# Editing an antibody Fv against a HicB family antitoxin

The target is a type II toxin-antitoxin system HicB family antitoxin from Negativicutes.

Target sequence: MEKMAYPVIFEKENDGYFVTVPDLNINTQGENLPEAIMMARDLISLYILDNEEEGKKIALPNTVKFELSKGAILSYVDIDMASYRKKYGSKTVKKNCTIPAWLNNKAEELNINFSKTLQEALMKKIS

Starting Fv, numbered sequentially along each chain: VH: EVQLQQSGAELVRPGALVKLSCKASGFTFTRYEMHWVKQRPEQGLELIGWIQNTQDEKIYDPKFQDKASITADTSSNTAYLQLSSLTSEDTAVYYCAREAGFFKLYWGQGTTLTVSS VL: DIKMTQSPSSMSASLGESVTITCKASRDIYDRVSWYQQKPWKSPKTLIYYTDKLKDGVPSRFSGSGSGQDYSLTISSLESDDTATYYCLQYLRTPPTFGSGTKLELK

Here is the predicted structure of the unmutated complex.
């Protein structure tokens, strides 16, 4: 799933908001609520990207019951992994594949970048 | 407010061991990481490592792996930096800093360590 | 380790001028840069995090910019209180690494 929303808990502290993502057991901080929300989105997205690149499973949003302290704010924070990978995904792998000889010859005549073309086609298919 | 109060200046002999402290207040100690940074005269800042205060997870820059030991005492809200086998290259100011996401650091006042024979 | 190459190592500038300090990373660091100011005989303090976010209480004449490998700190309308050494830091990968510092003095 390329778009998800995780429940996020925001707790006021002296210098802003402490931010917890229960399903992932990760945290961060923001100086005010708008920044805390933005930092939560980045934190979740980076966490997912790093674990994907290591081949690890990632917990989906699945917590539905919360033990909230007084004054805590619960909100869902959306993420868009297609956009995040496009901006920050850097690891590459090699894949062996075959294509018709006529197609190969035409692509080489036009100086088409095979790797870039493949990546673009795959990105379209997984969106 | 966030405050980090570090222990006083130290003068020690080569080969000795020293333990520097950093007492925290104004925030929930167990929620954050405590980082240690070395600054030698006329040289820049070097991150030594940090501790996750709740999980006792420690990470060191490899060049400090055999020099430094970082600990925390959650009952006193205090982080510690222990330095061993001291040499003149360990003469520096040592800072503790609270990491608050995205390396938005809150710095202590620093502790001057002088290693002299 | 990711190397941060900071330049210049020192500079002099006049009150009211605009100055720019640069850091170049040895690889893309995806905006994971923070900037610190250390005034003489003082501990460092955070100015900017996540490339261009000002920490609360930092004057708006400080600004950060950059992407990929190339990042900058700009001080517009320089004031005497800005005499300090400035450091960048990358935090994309462990170990986080500082630039070597830029010592700024007023003429």
């Amino acid at each position: 799933m390329e778009k998800m929303a995780y429940p996020v808990i925001f707790e006021k502290e002296n210098d802003g908001y402490f931010v917890t993502v229960p399903d992932l057991n990760i945290n961060t901080q923001g100086e005010n609520l708008p920044e805390a929300i933005m930092m939560a989105r980045d934190l979740i997205s980076l966490y997912i990207l790093d674990n994907e690149e290591e081949g690890k499973k990632i917990a989906l949003p699945n917590t539905v019951k919360f033990e909230l302290s007084k004054g805590a704010i619960l909100s869902y924070v959306d993420i868009d992994m297609a956009s995040y990978r496009k901006k920050y995904g850097s690891k590459t792998v090699k894949k062996n594949c075959t294509i018709p000889a006529w197609l190969n010859n035409k692509a080489e005549e036009l100086n088409i970048n095979f790797s870039k073309t493949l990546q673009e086609a795959l990105m379209k298919k997984i969106s | 407010e966030v405050q980090l109060q570090q222990s006083g200046a130290e003068l020690v002999r080569p080969g000795a061991l020293v333990k520097l402290s950093c007492k925290a207040s104004g925030f929930t100690f167990t929620r954050y990481e405590m980082h240690w940074v070395k600054q030698r005269p006329e040289q820049g800042l070097e991150l030594i490592g940090w501790i996750q205060n709740t999980q006792d997870e420690k990470i060191y820059d490899p060049k400090f792996q055999d020099k430094a030991s970082i600990t925390a005492d959650t009952s006193s809200n205090t982080a510690y930096l222990q330095l061993s086998s001291l040499t003149s290259e360990d003469t520096a100011v040592y800072y503790c800093a609270r990491e608050a996401g995205f390396f938005k650091l809150y710095w202590g006042q620093g502790t001057t360590l002088t290693v002299s024979s | 380790d990711i190397k941060m190459t900071q330049s210049p190592s020192s500079m002099s500038a006049s009150l009211g001028e605009s100055v720019t300090i640069t850091c170049k990373a040895s690889r893309d660091i995806y905006d994971r840069v923070s900037w610190y100011q250390q005034k003489p005989w003082k501990s460092p303090k955070t100015l900017i995090y996540y490339t261009d976010k000002l920490k609360d209480g930092v004057p708006s004449r400080f600004s950060g910019s950059g992407s990929g490998q190339d990042y900058s700190l700009t001080i517009s309308s320089l004031e005497s209180d800005d005499t300090a050494t400035y450091y960048c830091l990358q935090y994309l990968r462990t170990p986080p690494t500082f630039g070597s510092g830029t010592k700024l003095e007023l003429k």

All structures and binding outcomes here are a model's predictions, not measurements.

## Variant 1: VH E99Q

With VH E99Q, the Fv comes out ahead of the starting design in the prediction. In CDR-H3, E99 makes no stable contact, and Q99 only grazes target Q29. Elsewhere, VH T28 and R31 engage target E13 more fully, while some CDR-H3 contacts disappear. Removing a negative charge may suit this acidic surface. The variant becomes the running best.

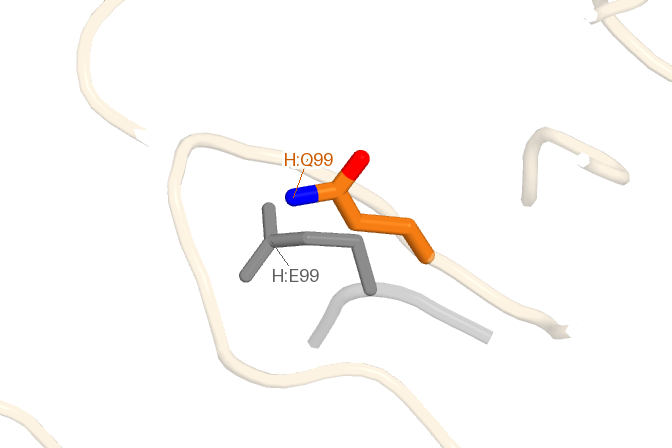
VH E99Q is shown with the old side chain gray and the new one orange; target residues, blue in close-ups, are too distant to appear. Only one of the repeated predictions is pictured each time, with dashes for its possible hydrogen bonds; the description keeps to bonds found in a majority of the models.

## Variant 2: VL Y30H

VL Y30H leaves the prediction essentially unchanged. Histidine preserves this CDR-L1 position's packing against target L46 and Y88 but loses the hydrogen bond to E53, which therefore seems dispensable. The edit is not kept.

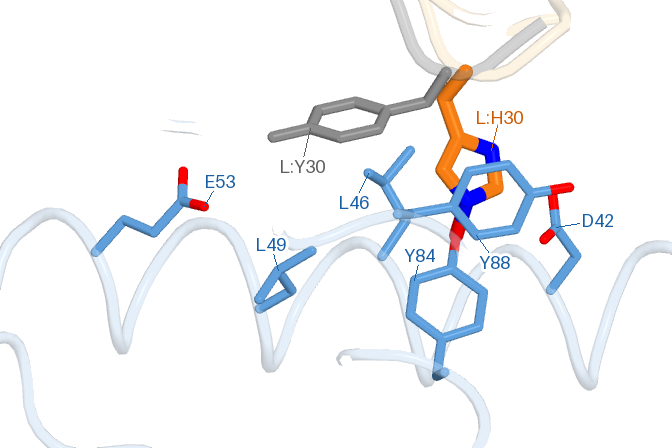
VL Y30H is shown with target L46, E53 and Y88.

## Variant 3: VL Y30H, R32H and L92V

Combining VL Y30H, R32H and L92V gives a predicted tie with the running best, which stays. VL H32 replaces the salt bridge to target D42 with a hydrogen bond and stops touching L46. VL V92, in CDR-L3, and VH F102 now pack against that leucine, perhaps compensating.

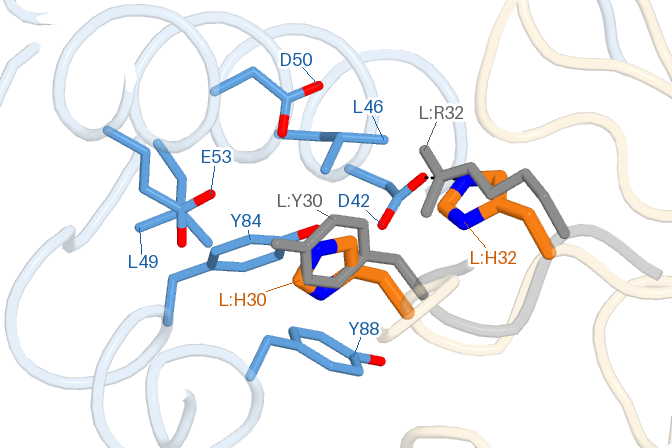
VL Y30H and R32H appear with target D42, L46, E53 and Y88.

## Variant 4: VH G101A, VL D28N and Y30E

VH G101A with VL D28N and Y30E comes out behind in the prediction and is dropped. The backbone at VH 101 switches its hydrogen bonding from target N27 and T28 to Q29, while VL 28 remains peripheral. VL E30 loses target L46 and E53; a carboxylate may be poorly suited to those hydrophobic and acidic neighbors.

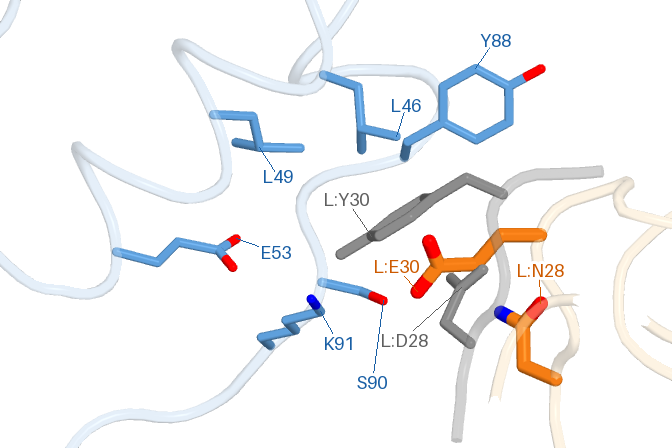
VL Y30E and D28N appear with target L46, E53, Y88 and S90.

## Variant 5: VH G26T, VL Y30W and R93M

By the model, VH G26T with VL Y30W and R93M is about as likely to bind as the running best. VH 26 loses its backbone hydrogen bond to target N14, and VL 93 its salt bridges to target D50 and E54. In a shifted pose, VL W30 adds packing against target L49, and VH F102 against target E35, M38 and M39, possibly offsetting the losses. No edit is retained.

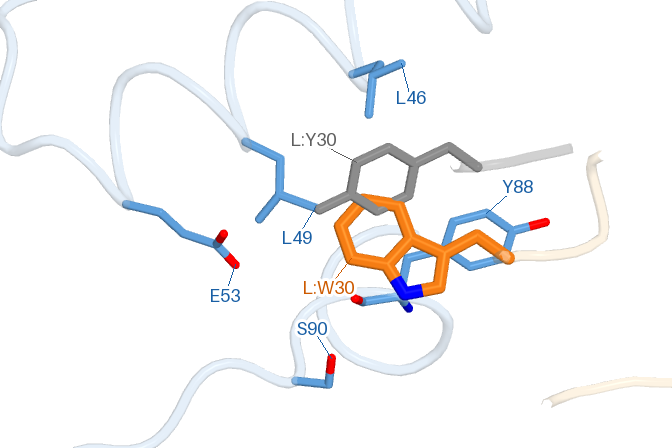
VL Y30W is shown with target L46, L49 and Y88.

## Variant 6: VH R98Y and A100W, VL D31I

The prediction puts VH R98Y and A100W with VL D31I far behind. In CDR-H3, Y98 gives up the salt bridge to target D15, while the bulky VH W100 leaves target F18 for G16 and Q29 through E31. VL I31 still touches target Y88 but loses the hydrogen bond. The new packing apparently cannot replace these polar contacts, and the running best stands.

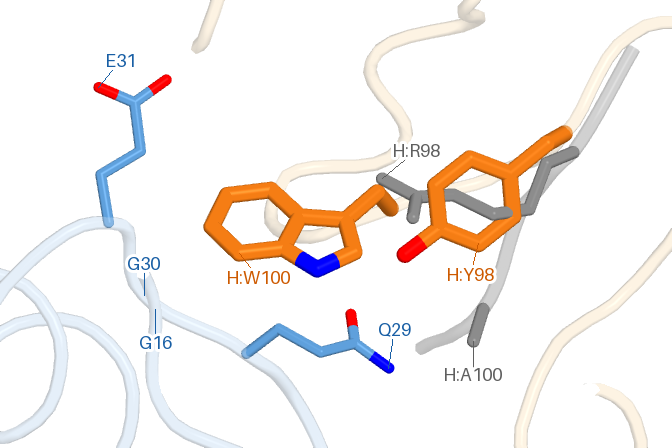
VH A100W and R98Y appear with target G16, Q29, G30 and E31, with the old binder overlaid on the new pose.

## Variant 7: VL D28L and R32H

VL D28L and R32H finish level with the running best in the prediction and are not adopted. VL L28 merely brushes target K91. VL H32 again hydrogen bonds to target D42 while VH F102 picks up target L46, suggesting that a polar partner for D42 can suffice in this background.

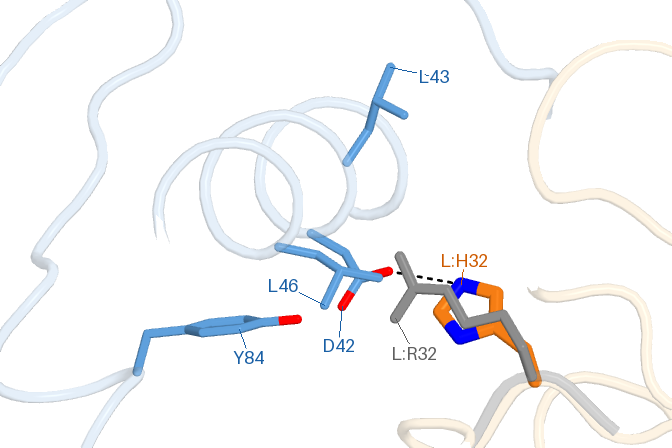
VL R32H is shown with target D42, L43, L46 and Y84.

## Variant 8: VH F102E, VL Y30H

Pairing VH F102E with VL Y30H makes the Fv more likely to bind, by the model. VH 102 moves from target L43 to M39, and VL H30 hydrogen bonds to the backbone of target Y88. VH R31 and G101 gain backbone hydrogen bonds to target Q29, and VH K104 a salt bridge to target E35.

These gains may outweigh placing glutamate near the like charge of target D42. Since Y30H alone is neutral, either F102E or the pairing seems responsible. Both edits enter the running best.

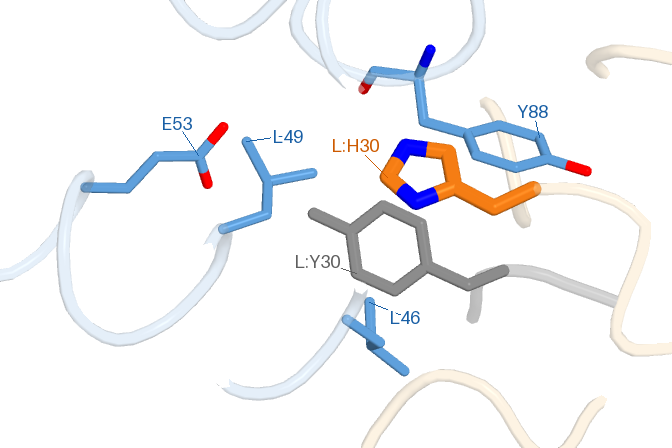
VL Y30H is shown with target L46, L49, E53 and Y88.

## Variant 9: VH T28K, VL K53Q

VH T28K with VL K53Q falls behind in the prediction and is discarded. In CDR-H1, lysine loses threonine's hydrogen bond to target E13 despite its complementary charge, so fit may matter more than charge here. In CDR-L2, glutamine retains little of the packing against target M38.

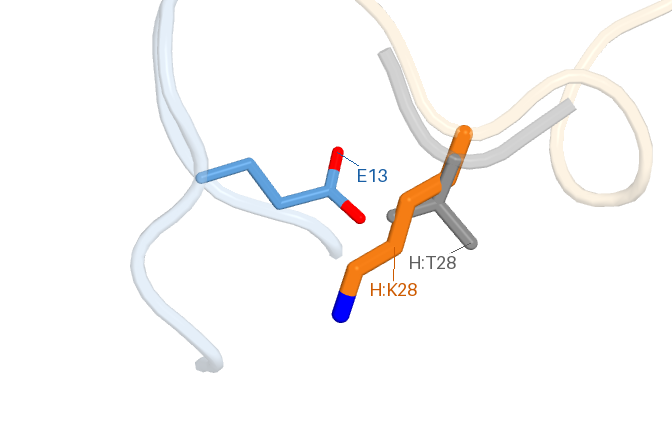
VH T28K is shown with target E13.

## Variant 10: VH R31G, R98L and E102D

With VH R31G, R98L and E102D, the Fv is far less likely to bind, by the model. No reliable pose emerges, so new contacts cannot be read. In the running best, which stays, VH R31 forms salt bridges to target E11 and E13, and VH R98 to target D15. Removing both arginines is a plausible cause, although shortening VH E102, which rests against target M39, may contribute.

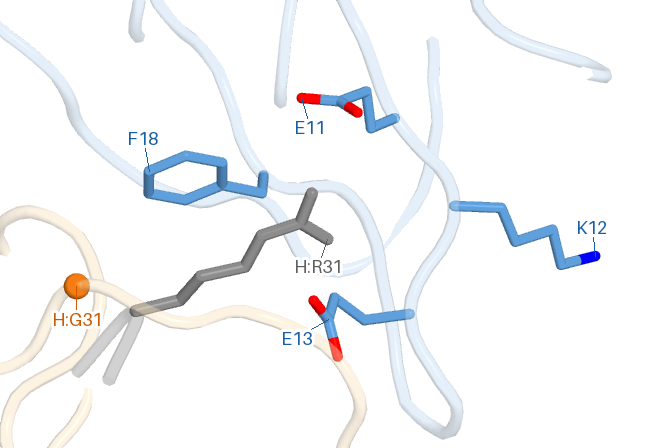
VH R31G, overlaid on the earlier pose, appears with target E11, K12, E13 and F18.

## Variant 11: VH T28N, VL D31V

The variant carrying VH T28N and VL D31V comes out behind in the prediction. VH N28 fails to preserve the hydrogen bond to target E13. Nonpolar VL V31 loses both the salt bridge to target K87 and the hydrogen bond to Y88. Either edit could explain the decline, and neither is kept.

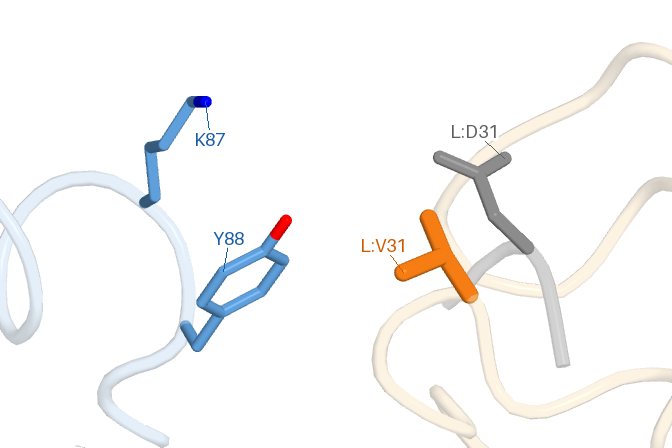
VL D31V is shown with target K87 and Y88.

## Variant 12: VH T28K and A100E, VL R93F

VH T28K and A100E with VL R93F trail the running best by a large margin in the prediction. VH A100 only skims target Q29, but glutamate there lies near target D15 and E31, probably causing repulsion. VH K28 again loses the hydrogen bond to target E13, and VL F93 gives up the salt bridge to target D50. All are set aside.

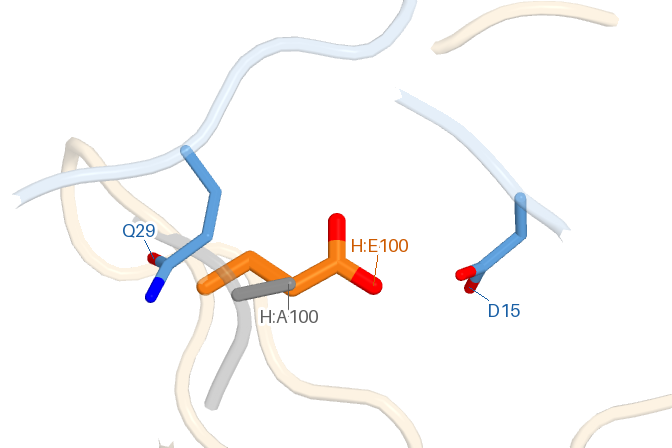
VH A100E is shown with target D15 and Q29.

## Variant 13: VH R98H, VL R32I

By the model, VH R98H with VL R32I is much less likely to bind, and the running best remains. The complex is too uncertain to interpret. The edits remove the arginines paired with target D15 and D42, and VL R32 also contacts target L46 and Y84. Lost charge pairing is a reasonable explanation, but the edits' shares cannot be separated.

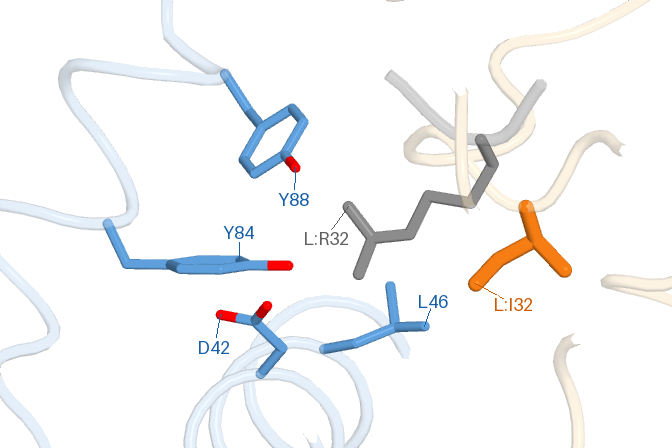
VL R32I is shown with target D42, L46, Y84 and Y88.

## Variant 14: VH Y32H, VL L92D and R93K

The prediction places VH Y32H with VL L92D and R93K behind the running best. VH H32 stays against target Q29 and hydrogen bonds to E13. In CDR-L3, however, neither new residue holds a contact, so a light touch on target L46 and the salt bridge to D50 vanish. That loop's disengagement may be the cost. The edits are dropped.

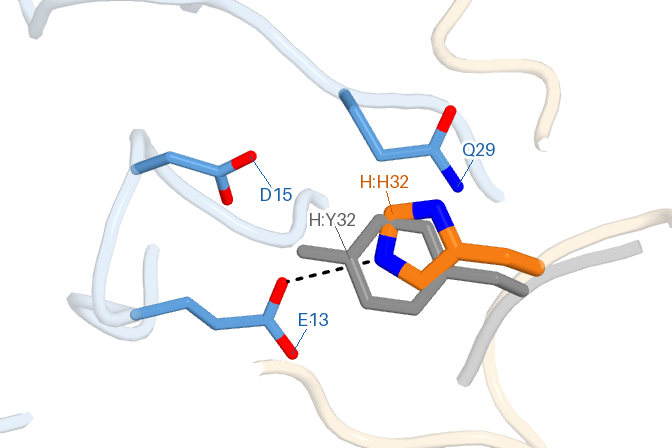
VH Y32H is shown with target E13, D15 and Q29.

## Variant 15: VL D28L, K55A and R93K

Together, VL D28L, K55A and R93K come out ahead in the prediction. VL L28 settles against target S90, VL K93 keeps the salt bridge to target D50, and VL A55 gives up the one to target E31. The pose shifts, bringing VH R31 against target E13 and VH Y32 against target F18, with a hydrogen bond to Q29.

The benefit may lie in this repositioning, though no single edit can be credited. All three join the running best.

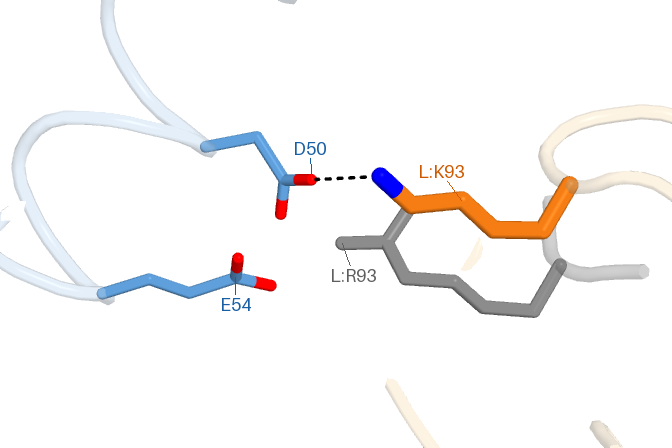
VL R93K appears with target D50 and E54, with the old binder overlaid on the new pose.

## Variant 16: VH F103Y

VH F103Y makes no appreciable difference to the prediction. Either ring at this CDR-H3 position lies against target Q29, and the added hydroxyl finds no evident target partner. The running best keeps phenylalanine.

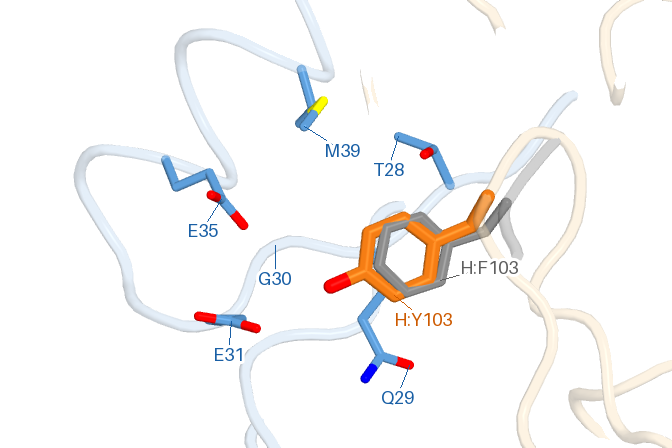
VH F103Y is shown with target Q29, E31, E35 and M39.

## Variant 17: VH R31N, VL Y49F

An Fv with VH R31N and VL Y49F is far less likely to bind, by the model. VH N31 touches target F18 and hydrogen bonds to E13, but the salt bridges to E11 and E13 are gone. In the VL framework, F49 lacks the hydroxyl that bonds to target E31 and E35. Both edits deprive target carboxylates of partners, a likely reason for the decline, and neither is kept.

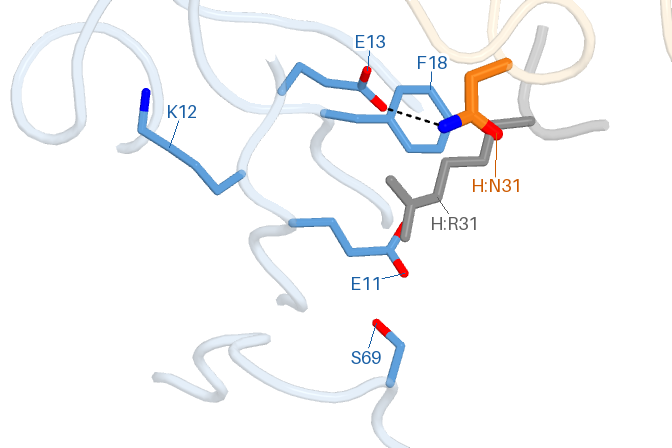
VH R31N is shown with target E11, E13 and F18.

## The final design and what the target favors

The overall best is variant 15, far ahead of the starting design in the prediction. It carries VH E99Q and F102E, and VL D28L, Y30H, K55A and R93K.

Final Fv: VH: EVQLQQSGAELVRPGALVKLSCKASGFTFTRYEMHWVKQRPEQGLELIGWIQNTQDEKIYDPKFQDKASITADTSSNTAYLQLSSLTSEDTAVYYCARQAGEFKLYWGQGTTLTVSS VL: DIKMTQSPSSMSASLGESVTITCKASRLIHDRVSWYQQKPWKSPKTLIYYTDKLADGVPSRFSGSGSGQDYSLTISSLESDDTATYYCLQYLKTPPTFGSGTKLELK

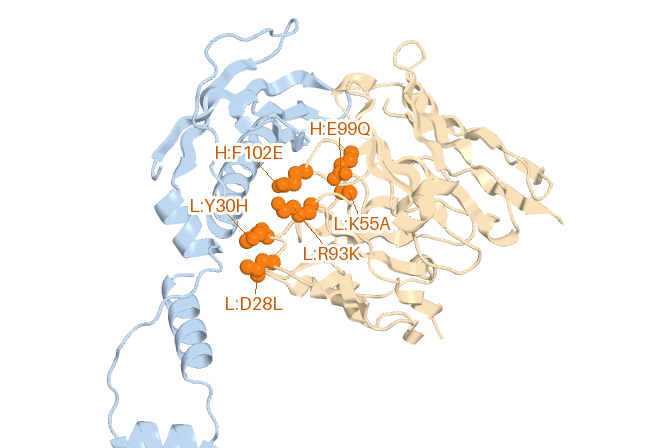
The final complex shows the target in pale blue and the binder in pale orange, with side chains that differ from the start as orange spheres.

The predictions favor positive side chains placed against the target's acidic residues: VH R31 at E11 and E13, VH R98 at D15, VL R32 at D42, and lysine or arginine at VL 93 near D50. They also favor hydroxyls, with VH T28 meeting target E13 and VL Y49 meeting target E31 and E35. Most of this evidence comes from combined edits, so individual contributions remain inferences.

Packing positions appear more tolerant. VL 30 accepts tyrosine, histidine or tryptophan near target L46, and VH 103 accepts phenylalanine or tyrosine against target Q29. VH 100 fares best as a small alanine.

The predictions argue against removing the arginines at VH 31 and 98, or replacing polar partners at VL 31 and 32 with hydrophobic side chains. Designs with acidic residues at VH 99 or 100, or VL 30 or 92, also fare worse. Yet the best design carries VH E102, so each charge needs to be judged in its own surroundings.